Side-chain substitutions in a helical minibinder against a bacterial DHHA1 domain-containing protein

The site on this bacterial DHHA1 domain-containing protein posed a mixed chemical problem. Basic side chains, which are costly to remove from water, lay beside aromatic and aliphatic ones, which favor being covered. A binder had to accommodate both within a small area. No binding measurements underlie this account, and every structure and outcome is a prediction.

Target sequence: MILTNLLNEDNIQPGNRFLVFALNPKQNIEVRVQWGKGKQNVVFAVGHSIVNRTCRTNVGSLMLEYGGGGHTKVGTCQIPATDWQRVQGELIDRLRQAG

Starting design, a 72-residue minibinder: NAEMSLRADIRDAKYWLRVFKRLRAAAIRNAKISGGAGRRFNIRLAAYAKKLVKATRRYLRDLQRELREVLA

Predicted structure:
């Protein structure tokens, strides 16, 4: 999996989920981590590769567990700023084991 | 909800399909006027862009199929 943590970035360029997988063809899923509005919440955006289609995780279902949502291949959740490190660790562990 | 998420992702996939098509065209054009390492880089970039176009078209079809299932 790819982890793109942008919490320390001052000037965040628009994300390109499609290009990151072209540059990393063996990876099948990405987790992006960004500040929400006013830095009160952290937004996690999770998405399958369009190139490496081997991931079996239903992202919408996974995001629902964290109060978010989406569809089978792409989803988001918003996590309180105090919880973001725990949630990042949980997502990494689950997605690495799922393959 | 799933419909809104699918419609947003379809919009994004259409946008990036256009971007990757333009990238491929530019890489092909640059390869024709370059030599040495520059030509080799642009040939490889065109090949990557072609794969991205193909993958994005396939993904867009998959999203559109899933949206039809949700709306049914």
């Amino acid at each position: 999996m790819i982890l793109t943590n942008l919490l320390n970035e001052d000037n965040i360029q628009p994300g390109n989920r499609f290009l990151v997988f072209a540059l990393n063809p063996k990876q099948n899923i990405e987790v992006r981590v960004q500040w929400g509005k006013g830095k009160q919440n952290v937004v996690f955006a999770v998405g399958h590769s369009i190139v490496n289609r081997t991931c079996r995780t239903n992202v919408g279902s996974l995001m629902l567990e964290y109060g978010g949502g989406g569809h089978t291949k792409v989803g988001t959740c918003q996590i309180p700023a105090t919880d973001w490190q725990r949630v990042q660790g949980e997502l990494i562990d689950r997605l690495r084991q799922a393959g | 909800n799933a419909e809104m998420s699918l419609r947003a992702d379809i919009r994004d996939a259409k946008y990036w399909l256009r971007v990757f098509k333009r990238l491929r065209a530019a890489a092909i054009r640059n390869a024709k006027i370059s030599g040495g390492a520059g030509r080799r880089f642009n040939i490889r970039l065109a090949a990557y862009a072609k794969k991205l176009v193909k993958a994005t078209r396939r993904y867009l079809r998959d999203l559109q199929r899933e949206l039809r299932e949700v709306l049914a």

In the starting model, binder helix 1 ran past target N16, R17, F18, G70 and H71. Helix 2 also reached R17 and F18, along with A22, I50, R53, T72 and K73. Each step was compared with the incumbent, the best design up to that point. All substitutions were in the binder.

Step 1. Y59→E, in helix 2, gave a better predicted binder. The tyrosine had hydrogen-bonded to target R17 and rested against F18, I50 and K73. Glutamate kept that packing and formed salt bridges with R17, R53 and K73, so the gain probably came from placing a negative charge within this basic cluster. Elsewhere, binder W16 gained a hydrogen bond to target N16, binder T56 met target F18, and binder D62 paired with target K73. Binder F20 and A55 lost their packing on target F18 and I50, respectively. The variant became the incumbent.

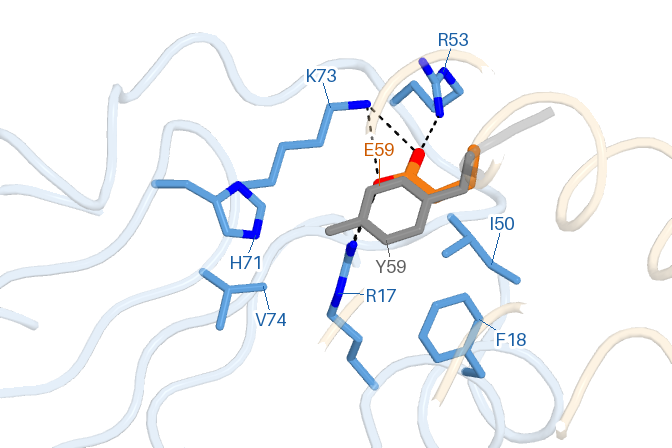
Y59→E among target R17, F18, I50, R53 and K73, with the old side chain in gray, the new one in orange and target residues in blue. These views use one predicted model apiece and draw its polar contacts as dashes; only those that persist from model to model count as bonds in the text.

Step 2. With V53→I, in helix 2, the design was predicted to bind more weakly. Neither side chain made lasting contact with the target, so the contacts did not explain the loss. Valine was retained.

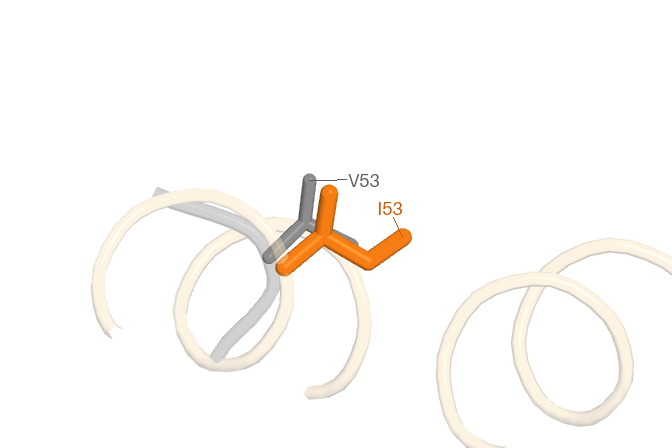
V53→I, with no target residue near enough to be drawn.

Step 3. E59→Q produced a far poorer predicted binder, which could not be placed reliably on the target. Glutamine is nearly the same size as glutamate but cannot form its salt bridges with target R17, R53 and K73. This suggested that charge mattered more than shape for a side chain of this size. The original tyrosine, also neutral, may have compensated through its broad ring and its hydrogen bond. E59 stayed.

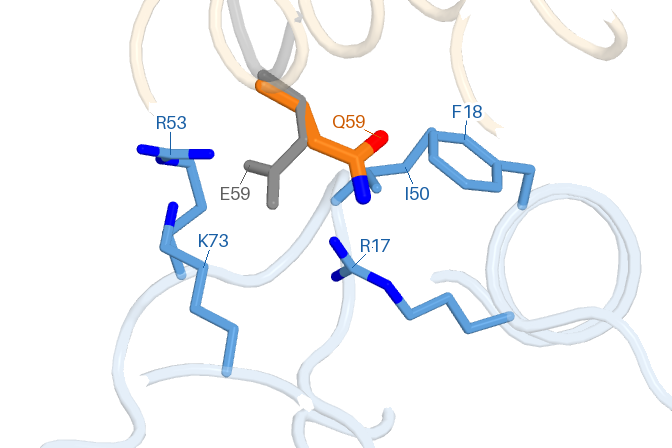
E59→Q, overlaid on the earlier design's pose, with target R17, F18, I50, R53 and K73.

Step 4. After L63→F, in helix 2, predicted binding was much weaker, and no dependable binding mode emerged. The leucine had only grazed target R17 and H71. A rigid ring may have crowded these residues, both partners of binder D9, or disturbed the packing between the binder's helices. Leucine was kept.

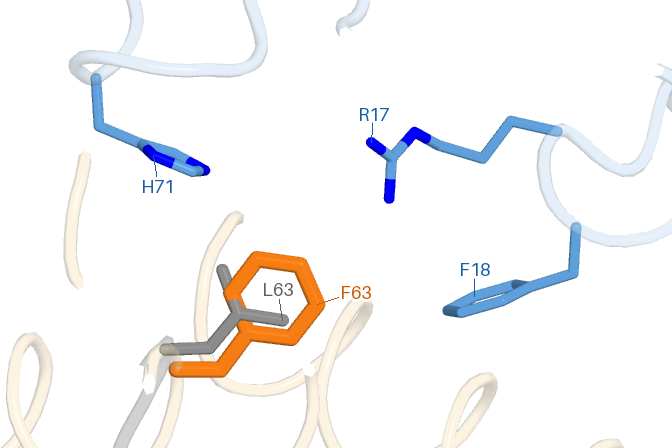
L63→F beside target R17, F18 and H71.

Step 5. The E59→I variant was a far poorer predicted binder, with an uncertain position on the target. Isoleucine could in principle pack against target F18 and I50, as glutamate had, but it offered neither a charge nor a hydrogen bond to R17, R53 and K73. Hydrocarbon alone appeared insufficient here, and the incumbent stood.

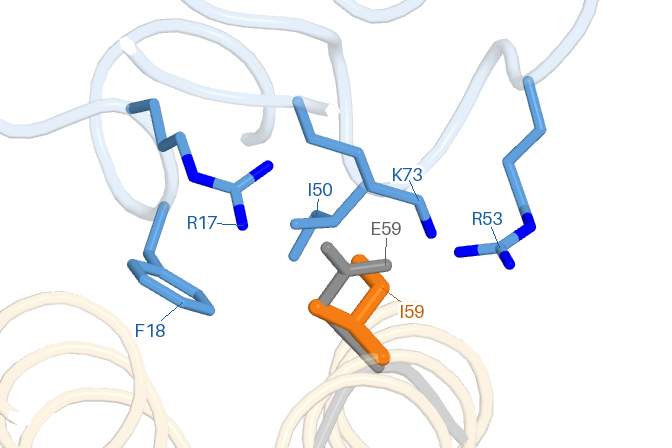
E59→I, superimposed on the earlier design's pose, with target R17, F18, I50, R53 and K73.

Step 6. A13→F, in helix 1, was predicted to bind much more weakly and yielded no trustworthy complex. The alanine methyl group had sat directly against target F18. That close approach probably left no room for another ring, however well aromatic side chains can pack together. Alanine remained.

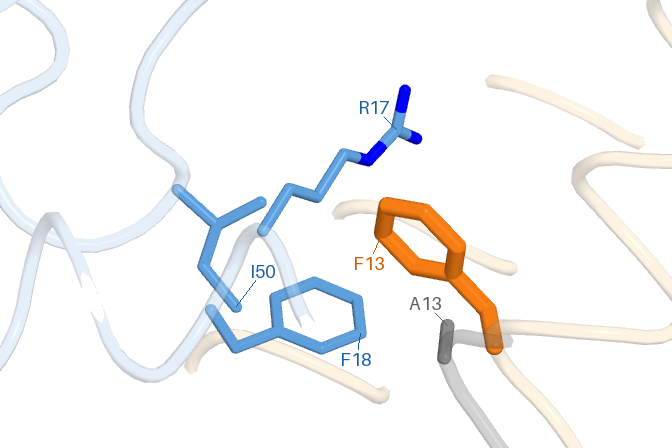
A13→F near target R17, F18 and I50.

Step 7. D9→H, also in helix 1, made a much poorer predicted binder, for which no convincing arrangement was found. The aspartate had formed a salt bridge with target R17 and a hydrogen bond with H71. Histidine is bulkier and mostly neutral, so it presumably could not replace the carboxylate in this pairing. The substitution was dropped.

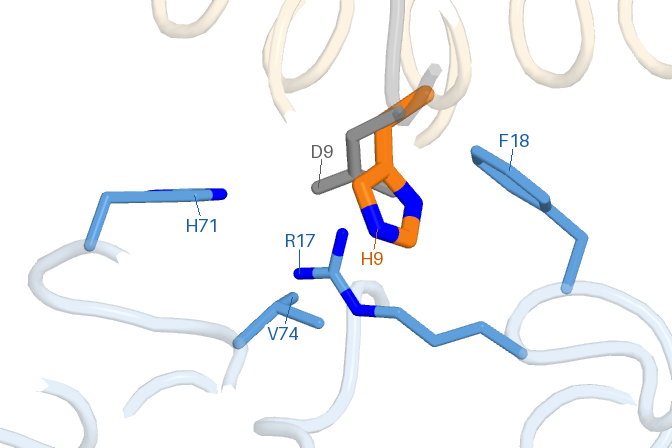
D9→H with target R17, F18, H71 and V74.

Step 8. The D62→L design, altered in helix 2, was predicted to bind far more weakly and did not dock with confidence. Aspartate had made salt bridges with target R53 and K73, roughly a helical turn from binder E59. Leucine removed that charge, and E59 evidently could not satisfy the basic cluster without it. D62 was retained.

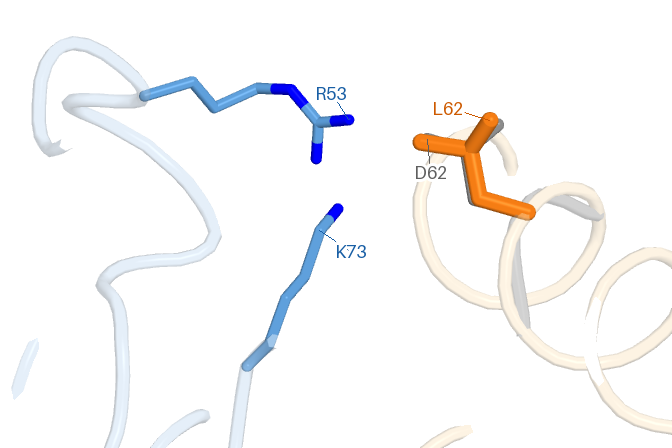
D62→L, placed on the earlier design's pose, with target R53 and K73.

Step 9. With W16→F, in helix 1, the design was predicted to bind more tightly. Phenylalanine preserved the tryptophan's packing on target N16, F18 and L19 but lost its hydrogen bond to N16. Binder D12 formed a hydrogen bond to that asparagine instead. The smaller ring may have covered the patch adequately while letting a neighbor serve the polar group. This variant became the incumbent.

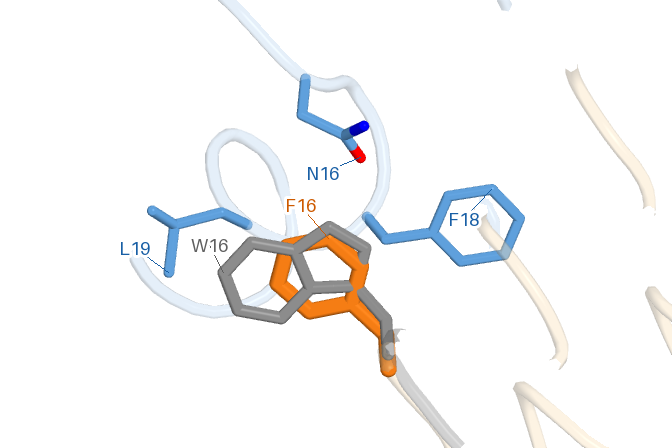
W16→F against target N16, F18 and L19.

Step 10. A8→I in helix 1 and K51→F in helix 2, introduced together, gave a better predicted binder. Position 8 had no persistent target contact before or after. At position 51, lysine had only brushed target V51, whereas phenylalanine packed against it. The added nonpolar contact was a plausible source of the gain, but neither substitution was tested alone, so neither could be credited. Both were carried forward.

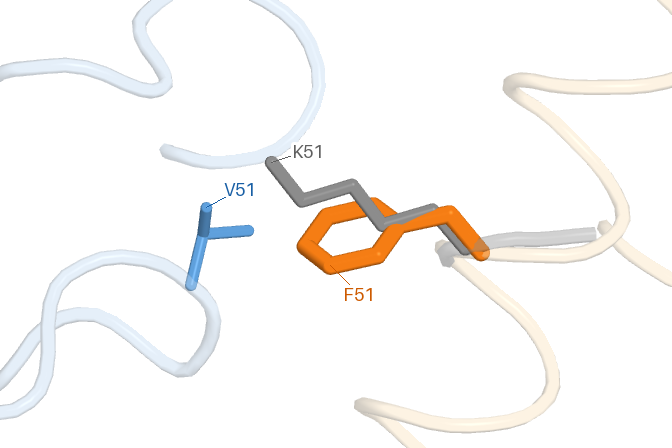
K51→F beside target V51.

Step 11. A25→K, in helix 1, left predicted binding essentially unchanged. Neither residue engaged the target, and the extra positive charge was apparently too remote from the basic cluster to matter. It was not adopted.

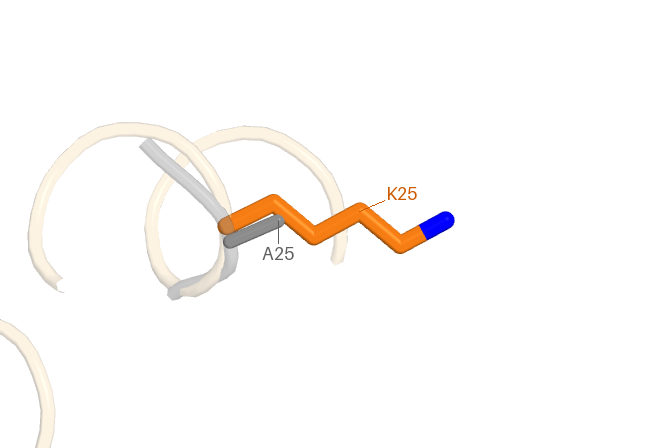
A25→K, with no target residue within drawing range.

Step 12. L6→I, in helix 1, resulted in a poorer predicted binder. Both isomers packed on target H71, and binder E66 even gained a hydrogen bond and packing there, so the contacts did not account for the decline. Isoleucine branches closer to the backbone and may have suited the helix or the histidine ring less well. Leucine stayed.

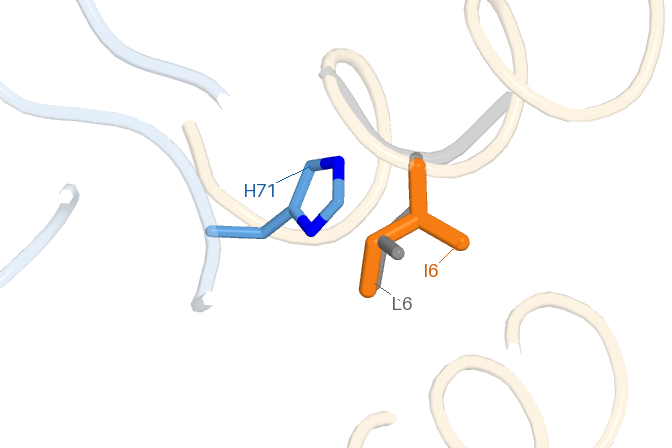
L6→I against target H71.

Step 13. A37→K combined with V53→I, both in helix 2, was predicted to bind about as tightly as the incumbent. Neither position held a contact with the target in either design. V53→I alone had been unfavorable in step 2, but the incumbent had since changed, so this did not establish that the lysine compensated. Neither substitution was kept.

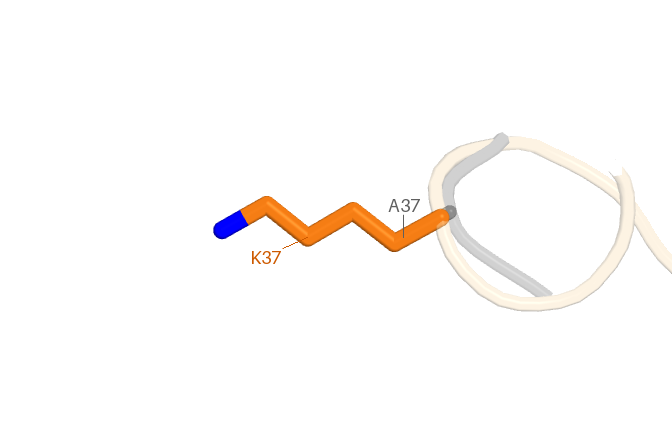
A37→K, with no target residue close enough to appear.

Step 14. E69→A, near the end of helix 2, made no appreciable difference to predicted binding. Unlike binder D9, E59 and D62, this acidic residue had no steady partner on the target, and neither did the alanine. Negative charge thus seemed to matter through specific pairing more than through the binder's net charge. The incumbent was unchanged.

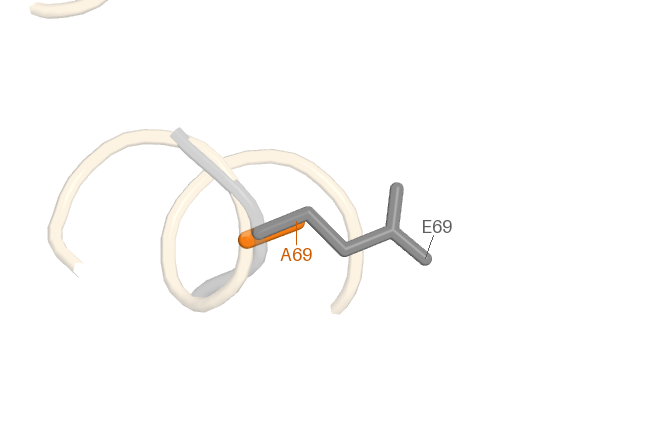
E69→A, with no target residue nearby to draw.

Step 15. The A55→G variant, in helix 2, was predicted to bind more weakly. Alanine had made glancing contact with target I50, and glycine lay only marginally against I50 and V51. Binder Y48 gained packing on target P25, but this did not offset the loss. Glycine's flexibility may have destabilized the helix where it crossed this nonpolar patch. Alanine was retained.

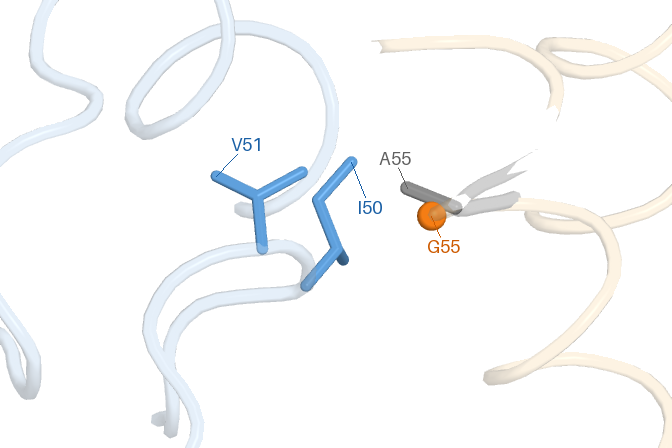
A55→G near target I50 and V51.

Step 16. A2→F, at the start of helix 1, gave a far poorer predicted binder. Alanine had scarcely reached target G70 and H71, whereas phenylalanine packed on H71. Binder S5 gained packing and a backbone hydrogen bond at H71, and binder F20 met target F18. However, the hydrogen bond from binder D12 to target N16, the packing of binder E59 on target F18, and the salt bridge from binder D62 to target K73 all disappeared. The ring appeared to shift the binder, trading central contacts for largely peripheral ones, and it was rejected.

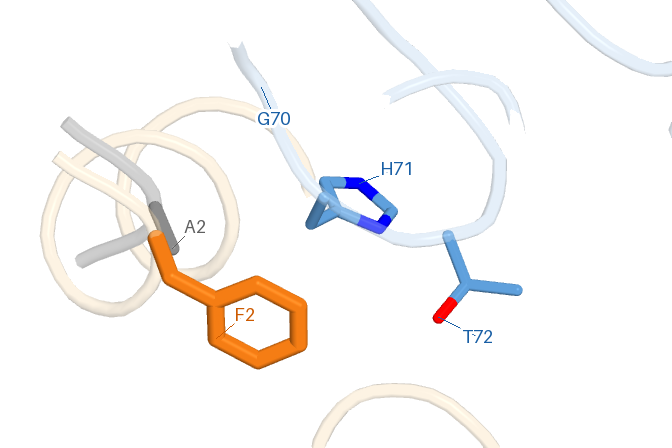
A2→F with target G70, H71 and T72.

Step 17. With E59→S, the design was predicted to bind much more weakly and had no reliable placement. Serine lacks both the charge to pair with target R17, R53 and K73 and the length to cover F18 and I50. Together with the glutamine and isoleucine variants, this pointed to a need for charge and reach, with tyrosine a workable but inferior alternative. E59 remained.

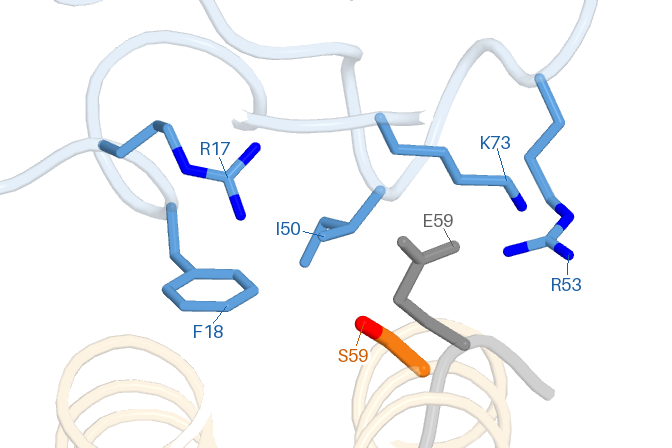
E59→S, overlaid on the earlier design's pose, with target R17, F18, I50, R53 and K73.

The best design overall was that of step 10, carrying A8→I, W16→F, K51→F and Y59→E. It was predicted to bind far more tightly than the starting design, and its interface was modelled with confidence.

Final design: NAEMSLRIDIRDAKYFLRVFKRLRAAAIRNAKISGGAGRRFNIRLAAYAKFLVKATRRELRDLQRELREVLA

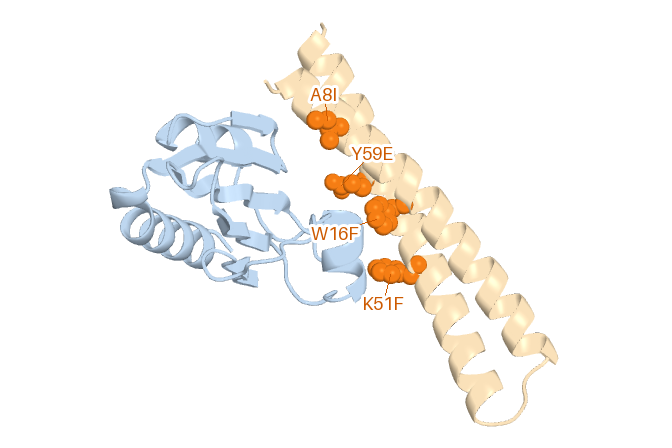
The whole final complex, with the target in pale blue, the binder in pale orange and side chains that differ from the start as orange spheres.

Above all, the predictions favored carboxylates facing the target's basic cluster: binder D9 at R17 and H71, E59 among R17, R53 and K73, and D62 at R53 and K73. Around target F18, they favored a small residue at binder position 13 and phenylalanine over tryptophan at 16, with D12 hydrogen-bonding to target N16. Leucine was preferred to isoleucine at binder position 6, against target H71. Binder F51 on target V51 was supported only in combination with I8. Binder F20, Y48 and L52 at target A22, and E66 at target T72, extended the modelled interface but were not varied. The predictions disfavored removing any of the charges at binder positions 9, 59 and 62, inserting phenylalanine at 2, 13 or 63, and placing glycine at 55.